Minibinder against a twin-arginine translocation signal domain protein, mutant by mutant

The target is a twin-arginine translocation signal domain-containing protein from an Acidobacteriota bacterium. Signals of this type carry a pair of neighbouring arginines and direct proteins to a pathway that moves them, already folded, across a membrane. The binder is a small protein built mostly of β-strands. All structures and binding outcomes on this page come from a structure prediction model; no assay has measured any of them.

Target sequence: MQPITRRKFSQIISAAGLAGTALLETMYAEMQDAGGISLESVRSFLALSGTKVQDDQIVSVQASLERALDSMKRIRDRTVPQNREPAVIFRVRR
Starting binder sequence: SDRLIQIFADGTITEDDYDGVKVKSFEVKGNEVELEVEDENGEIVEVEIEFPEEYADSLKDAKFIAMKDEDGNTIIFLLDKNLNVYIIIIQ

In silico complex, binder last:
């Protein structure tokens, strides 16, 4: 089995270039100004990812994306609780 | 120094440091996400992210969106089939 994710990942990065940067900046501004992101931004995010969801699932994606963006702000502020359970173990292979 | 920072939809945060990271590819294998990153010398370094085992089904056919912020950091959003969002930050 070929590593399909390599080809898909490269395409995703390329397709999200300028559009991805603009969307990210928009979402940051919405989080700062309104405390949440607009449904238009959620739809743009899903479009860039190539993900189709039902209309009643958009609010679920909105909530998940808002939590992720808020967590990213906490990393930049370096307010990570030391007793948090790690969800991921990193390994570097050479 | 550059840091690799993980943000999960439940607010869990994990940090690792390594220099010169540029993501070239990734692969999802069960509960593991393997990244190939290029350092500043052009050498490929493999990074392995191990999720808790109960996440393996959720990571199946996950979609990734890579974005760059104004500082040039690469922000990778991983959207799983259950609509959970995970963030990988490459600085």
């Amino acid at each position: 089995m070929q590593p399909i994710t390599r080809r898909k990942f490269s395409q995703i990065i390329s397709a999200a270039g300028l559009a991805g940067t603009a969307l990210l900046e928009t979402m940051y501004a919405e989080m700062q100004d309104a405390g949440g992101i607009s449904l238009e931004s959620v739809r743009s995010f899903l479009a860039l990812s190539g993900t189709k969801v039902q209309d009643d699932q958009i609010v679920s994606v909105q909530a998940s994306l808002e939590r992720a963006l808020d967590s990213m702000k906490r990393i930049r502020d370096r307010t990570v609780p030391q007793n948090r359970e790690p969800a991921v173990i990193f390994r570097v292979r050479r | 120094s550059d840091r690799l920072i993980q943000i999960f939809a439940d607010g869990t945060i994990t940090e690792d440091d390594y220099d010169g990271v540029k993501v070239k590819s990734f692969e999802v294998k069960g509960n593991e996400v393997e990244l190939e990153v290029e350092d500043e010398n052009g050498e490929i370094v493999e990074v392995e992210i191990e999720f808790p085992e109960e996440y393996a089904d959720s990571l199946k056919d996950a979609k990734f969106i890579a974005m760059k912020d104004e500082d040039g950091n690469t922000i990778i959003f991983l959207l799983d089939k259950n609509l959970n969002v995970y963030i990988i930050i490459i600085q």

The site on the target has two characters. Its helices offer a greasy surface that includes L24, F45, L65, A68 and M72. Its C-terminal tail mixes hydrophobic residues, such as V88 and F90, with the arginines R91, R93 and R94. In the starting model, binder strands 1, 6, 7 and 8 supply most of the hydrophobic contacts with the helices, while strand 5 runs near the tail and brings acidic side chains to its arginines. Each mutant below is compared with the parent sequence, meaning the best design so far.

The first mutant is D16T/E70K. Binder D16, on strand 2, has no steady contact with the target. E70, in a loop, lies against the target's E25 and bonds to it through its backbone, with two negative charges close together. Predicted binding is improved, and both changes enter the parent sequence. K70 still rests against E25, where a positive charge probably suits the acidic neighbour better. T16 touches nothing steadily, the modelled pose moves, and the two contributions can't be separated.

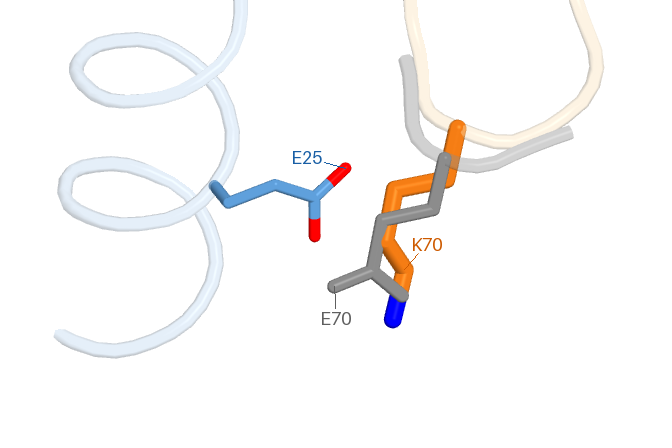
Close-up of E70K, with the old side chain in gray, the new one in orange and the target's E25 in blue. The close-ups each come from a single predicted structure, whose polar contacts are dashed; some don't hold up in repeat predictions, and the text doesn't count them.

The next mutant is E48R. Binder E48, on strand 5, pairs with the target's R91 through the backbone and forms salt bridges with R91 and R93. Predicted binding is unchanged, so the parent sequence stays as it is. R48 has no steady contact, as might be expected of a positive side chain among arginines. The pose shifts too, which may be how the model makes up for the lost salt bridges.

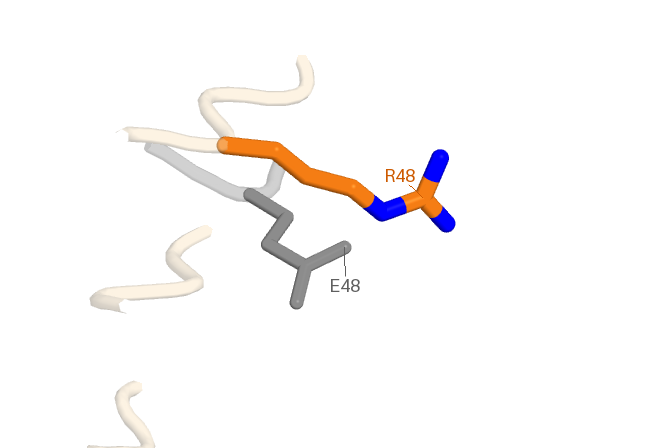
Close-up of E48R, with the old binder laid onto the new pose and no target residue close enough to be drawn.

E36R/E46D changes two acidic strand residues. E36 has no steady partner in the parent sequence, while E46 pairs with the target's R93 through the backbone. The mutant is expected to leave affinity about the same, and neither change is kept. D46 only grazes R93 and R36 finds no steady contact. In the shifted pose, binder V47 leaves the target's F90 while F51 gains V88, an exchange that may roughly balance.

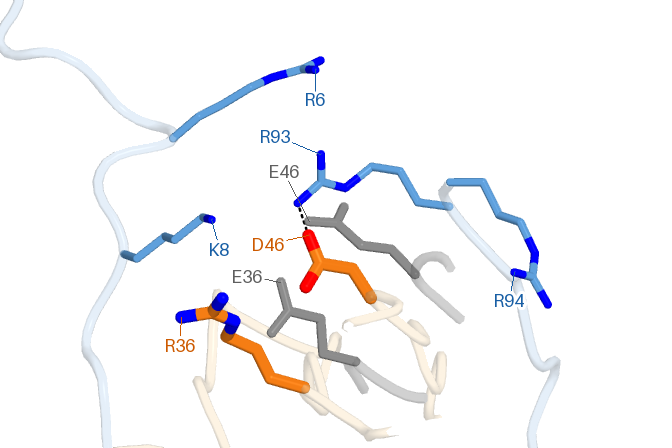
Close-up of E46D and E36R, with the target's R6, K8, R93 and R94.

F77L shortens a residue in the middle of the greasy surface. Binder F77, on strand 7, packs against the target's L24, F45, L65 and L69. Predicted binding is reduced, and F77 stays. L77 keeps only F45, and the nearby binder residues M67 and I75 lose hydrophobic contacts as the pose moves. Leucine is smaller than phenylalanine and probably fills this area less well.

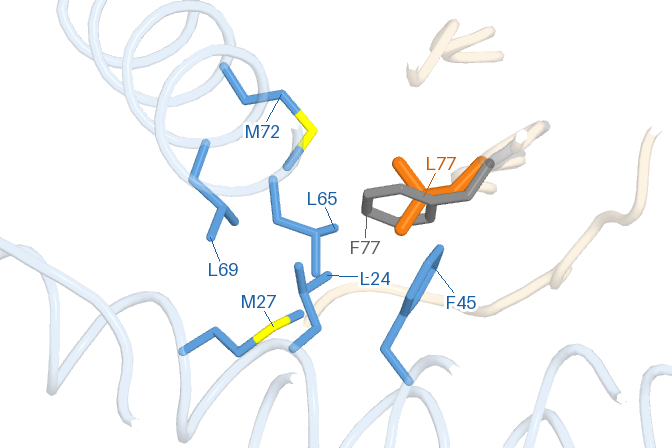
Close-up of F77L, with the target's L24, M27, F45, L65, L69 and M72.

A9P falls in the loop after strand 1, where A9 makes no steady contact in the current parent sequence. The change is expected to enhance affinity and is carried forward. P9 itself only brushes the target's R67. The clearer gains are elsewhere in a shifted pose: binder L4 packs on F90, T12 hydrogen-bonds to R84 and E27 meets F9. Proline is more rigid than alanine and may steady the loop, but the contacts don't prove it.

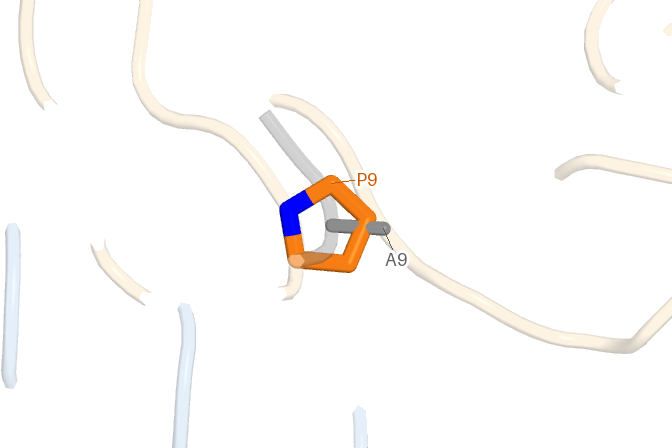
Close-up of A9P, with no target residue close enough to be drawn.

I7M/F77W alters two hydrophobic residues that face the helices. Binder I7 packs on the target's S71, M72 and I75, and F77 sits against L24, F45, L65 and L69. Predicted binding is sharply reduced, and the parent sequence is retained. M7 keeps only S71; W77 gains M72 but loses L24. The T12 bond to R84 also disappears. Tryptophan may be too large for this spot, though the mutant doesn't show which change does the harm.

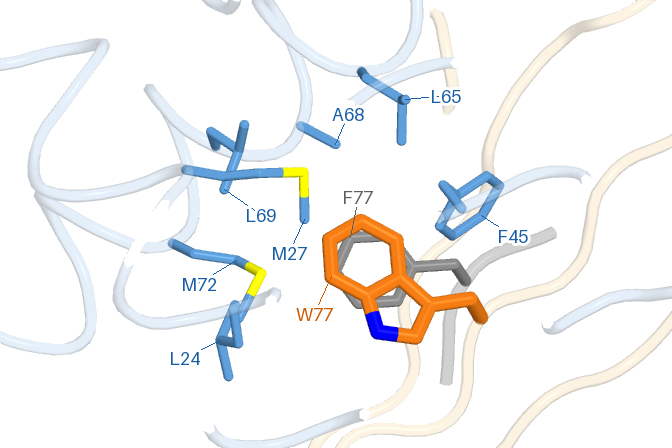
Close-up of F77W, with the target's L24, M27, F45, L65, A68, L69 and M72.

F64A trims a large aromatic on strand 6 that packs on the target's I12. Predicted binding is improved, and A64 joins the parent sequence. The new side chain has no steady contact, and binder E48 also loses its salt bridge with R93. The contacts therefore don't account for the gain; relief of crowding around the bulky ring is one possibility.

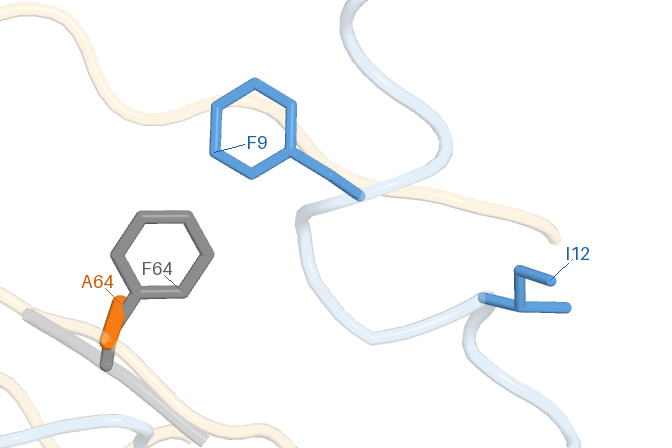
Close-up of F64A, with the target's F9 and I12.

K29D reverses a charge on strand 3, where K29 just grazes the target's R7. This mutant is expected to reduce affinity, and K29 remains. D29 does lie against R7, and E48 gains a backbone pairing with R91, while E46 loses its packing on R93. An acid beside an arginine looks favourable on charge alone, so the contacts leave the result unexplained.

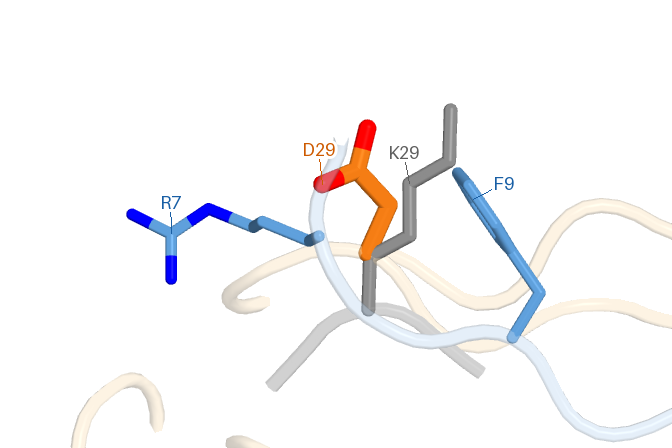
Close-up of K29D, with the target's R7 and F9.

L4R/I13W changes two hydrophobic positions. Binder L4, on strand 1, packs on the target's V88 and F90; I13, on strand 2, packs on I75 and V80. Predicted binding is reduced, and neither change is kept. R4 has no steady contact, whereas W13 reaches S71, I75, P81 and Q82 and adds backbone bonds to N83 and R84. More contact at position 13 doesn't rescue the pair. Replacing a greasy residue with a charged one at position 4 is a plausible cause, but it isn't isolated.

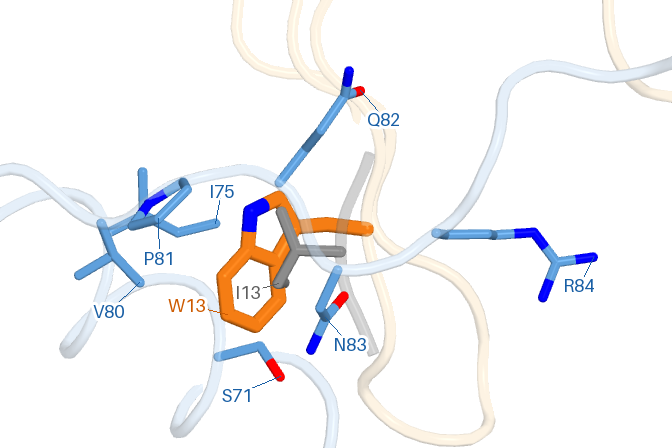
Close-up of I13W, with the target's S71, I75, V80, P81, Q82, N83 and R84.

Y18F removes only a hydroxyl group from a loop residue that packs on the target's F90. The change is expected to enhance affinity, and F18 enters the parent sequence. F18 keeps the same partner, and no other contact changes. Without the polar hydroxyl, the ring is probably better matched to a hydrophobic neighbour.

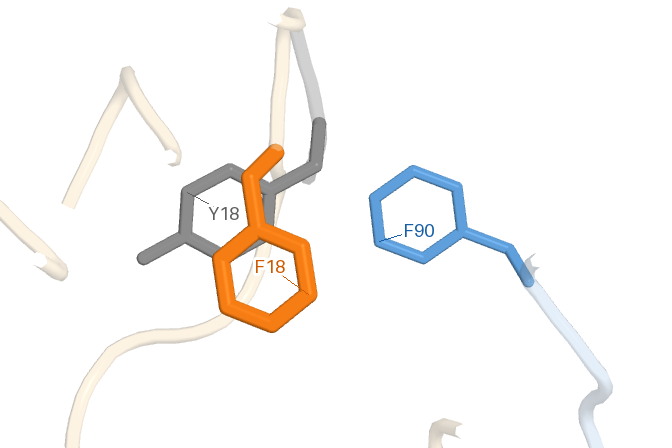
Close-up of Y18F, with the target's F90.

D17N neutralizes the acid next door, on strand 2. D17 has no steady contact with the target. Predicted binding is reduced, and D17 stays. N17 has no steady contact either, so nothing at the interface explains the loss.

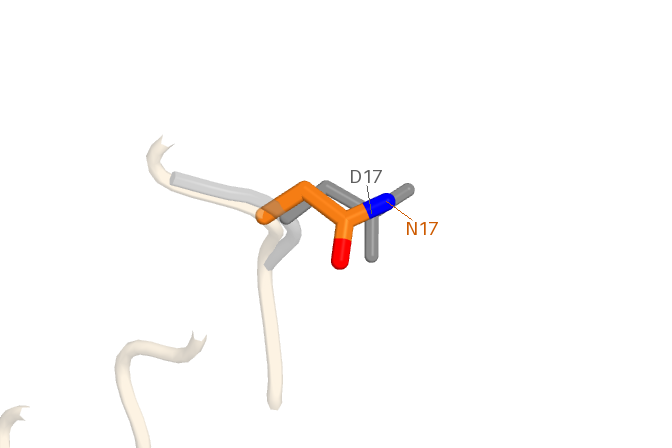
Close-up of D17N, with no target residue close enough to be drawn.

D17N/N31H repeats that change and adds one in a loop, where N31 is also clear of the target. Predicted binding is again reduced, and the parent sequence holds. Neither N17 nor H31 gains a steady contact. D17N is already unfavourable alone, so this mutant says little about H31 beyond its failure to restore what is lost.

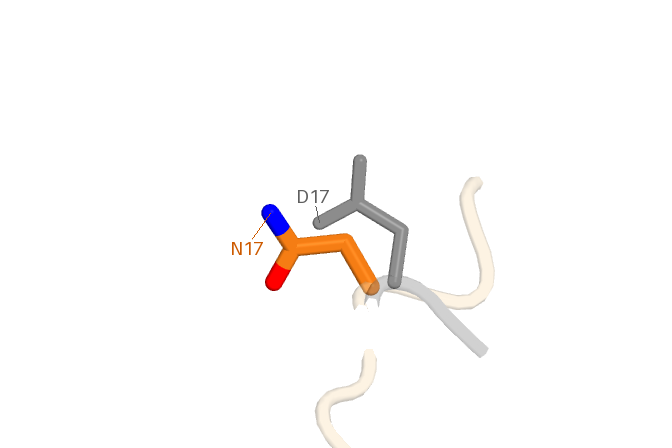
Close-up of D17N in the mutant that also carries N31H, with no target residue close enough to be drawn.

A66Y enlarges a small residue on strand 6. A66 pairs through its backbone with the target's S14 and A16. The mutant is expected to reduce affinity, and A66 is kept. Y66 packs on A16 and still pairs with it, but the pairing with S14 is gone and neighbouring I65 no longer packs on A16. A bulky ring probably disturbs this close strand contact.

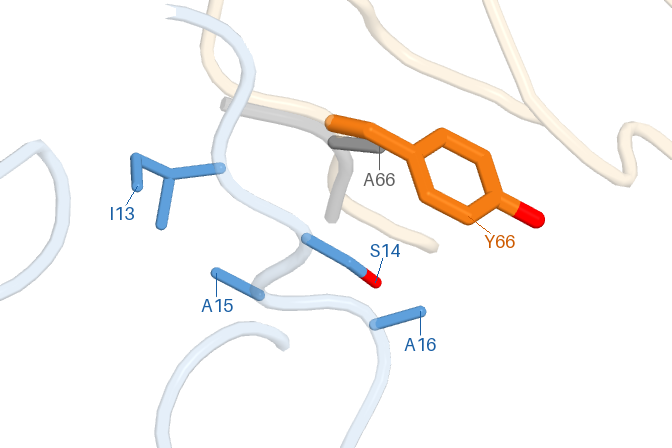
Close-up of A66Y, with the target's I13, S14, A15 and A16.

E34Y replaces an acid on strand 4 that has no steady contact. Predicted binding is unchanged, so the change isn't adopted. Y34 packs on the target's R7, and binder residues V23, K24 and S25 pick up contacts with I13 and F9. These extra contacts, near the target's N-terminal end, seem to add little in the model.

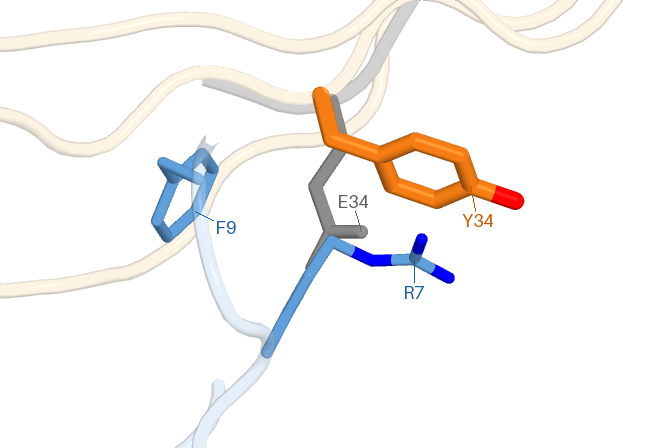
Close-up of E34Y, with the target's R7 and F9.

K68R/L79T touches two strands. K68 bonds to the target's T21 through its backbone, and L79 packs on T51. Predicted binding is reduced, and both original residues stay. R68 keeps the backbone bond, while T79 only skims F45 and T51. Threonine is smaller and more polar than leucine, which may weaken this edge, though the effect of K68R isn't separated.

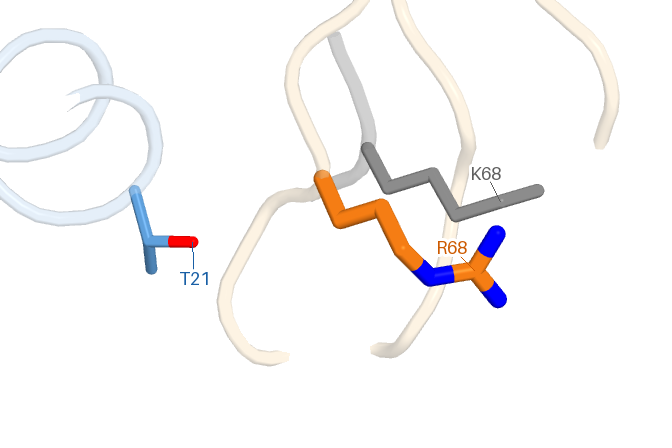
Close-up of K68R, with the target's T21.

A66K/K70M returns to strand 6 and the loop beyond it. A66 pairs with the target's S14 and A16, and K70 lies against E25. The mutant is expected to reduce affinity, and the parent sequence is unaltered. K66 packs on I13 but loses both backbone pairings; M70 still rests on E25, without lysine's positive charge. Either change could contribute, although bulk at position 66 is also unfavourable in A66Y.

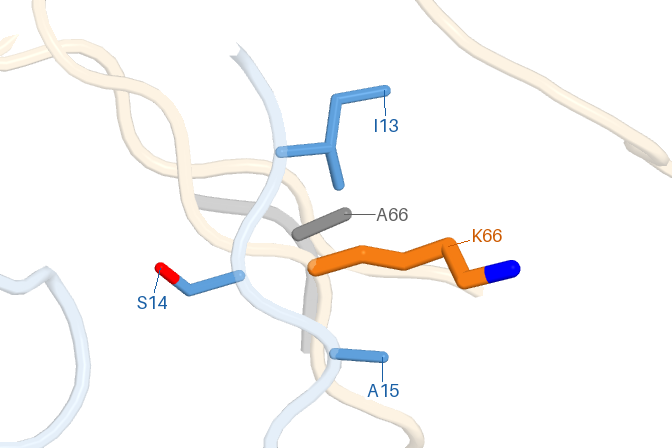
Close-up of A66K, with the target's I13, S14 and A15.

E50D shortens an acid on strand 5 that lightly touches the target's A87, V88 and I89. Predicted binding is unchanged, and E50 stays. D50 pairs with V88 through the backbone. The charge is the same in both residues, which may be why so little changes.

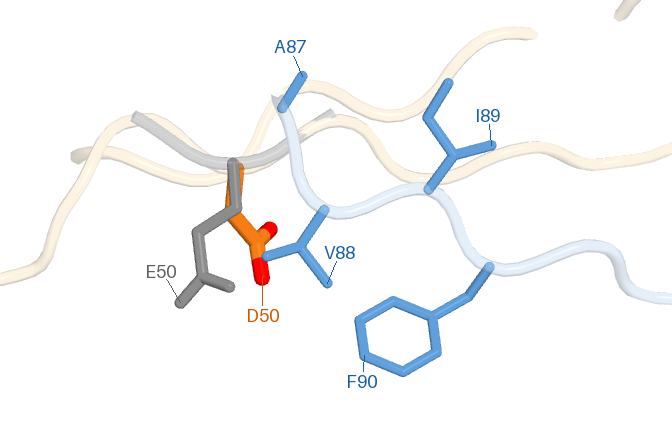
Close-up of E50D, with the target's A87, V88, I89 and F90.

F26E puts a charge in place of an aromatic on strand 3, where F26 only skims the target's Q11. Predicted binding is reduced, and F26 is retained. E26 has no steady contact. The pose shifts, costing I65 its packing on F45 and I75 its packing on M72. Swapping a hydrophobic ring for a charged side chain may unsettle how the sheet sits on the helices.

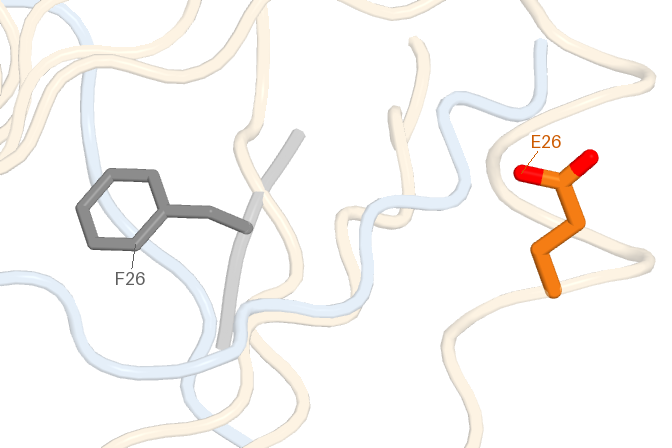
Close-up of F26E, with the old binder laid onto the new pose and no target residue close enough to be drawn.

K63R exchanges one positive residue for another on strand 6, where K63 brushes the target's S49, G50 and T51. Predicted binding is sharply reduced, and K63 stays. R63 brushes the same residues, so the contacts don't explain such a large drop. Arginine's bulkier head group may fit poorly, but that is only a guess.

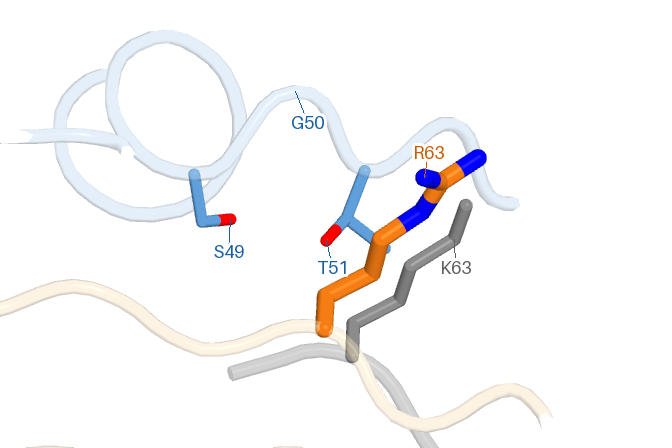
Close-up of K63R, with the target's S49, G50 and T51.

The best design overall is therefore the parent sequence after Y18F, which carries A9P, D16T, Y18F, F64A and E70K. Its predicted binding is far better than that of the starting binder, and the model is confident in its interface.

Final binder sequence: SDRLIQIFPDGTITETDFDGVKVKSFEVKGNEVELEVEDENGEIVEVEIEFPEEYADSLKDAKAIAMKDKDGNTIIFLLDKNLNVYIIIIQ

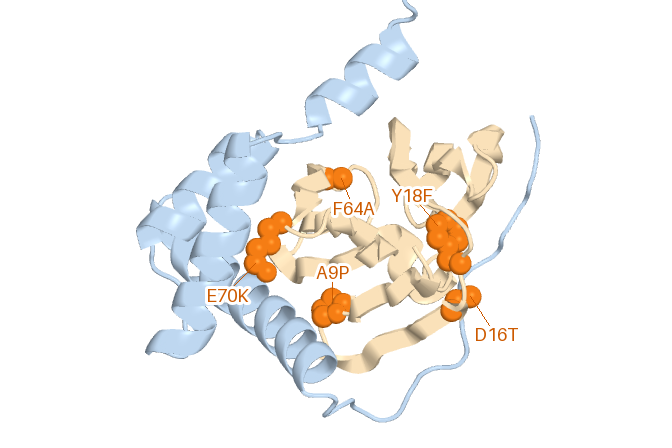
The whole final complex, with the target in pale blue, the binder in pale orange and the side chains that differ from the start shown as orange spheres.

What this target wants, according to the predictions, is first a hydrophobic sheet against its helices. I7, I65, M67, I75, F77, V85 and I87 carry much of that contact. Position 77 favors phenylalanine: leucine is worse alone, and tryptophan is much worse alongside I7M. Position 79 probably wants a greasy residue such as leucine, though L79T is tried only with K68R.

Around the target's F90, the predictions favor hydrophobic side chains at positions 4, 18 and 47. Phenylalanine at 18 is preferred to tyrosine; the case for leucine at 4 is less certain, because L4R comes with I13W. Nearby, T12 bonds to R84, and E48 forms a salt bridge with R91. Acids suit the arginine-rich tail in principle, but E48R leaves the prediction unchanged, so that salt bridge doesn't look essential.

Small residues are favored at 66, where backbone pairing with S14 and A16 matters, and at 64, where alanine outperforms phenylalanine. Proline is favored over alanine at 9. Lysine at 70 is a sensible match for E25, although its benefit is never separated from that of D16T.

The predictions advise against bulk at 66, a charge at 26, and changes to D17, K29 or K63 of the kinds tried here, even where the contacts give no clear reason. Positions 34 and 50 tolerate the changes tested, as does the pair 36 and 46. The broader lesson is that new contacts alone are a poor guide: K29D and A66Y both gain some and are still predicted to bind less well.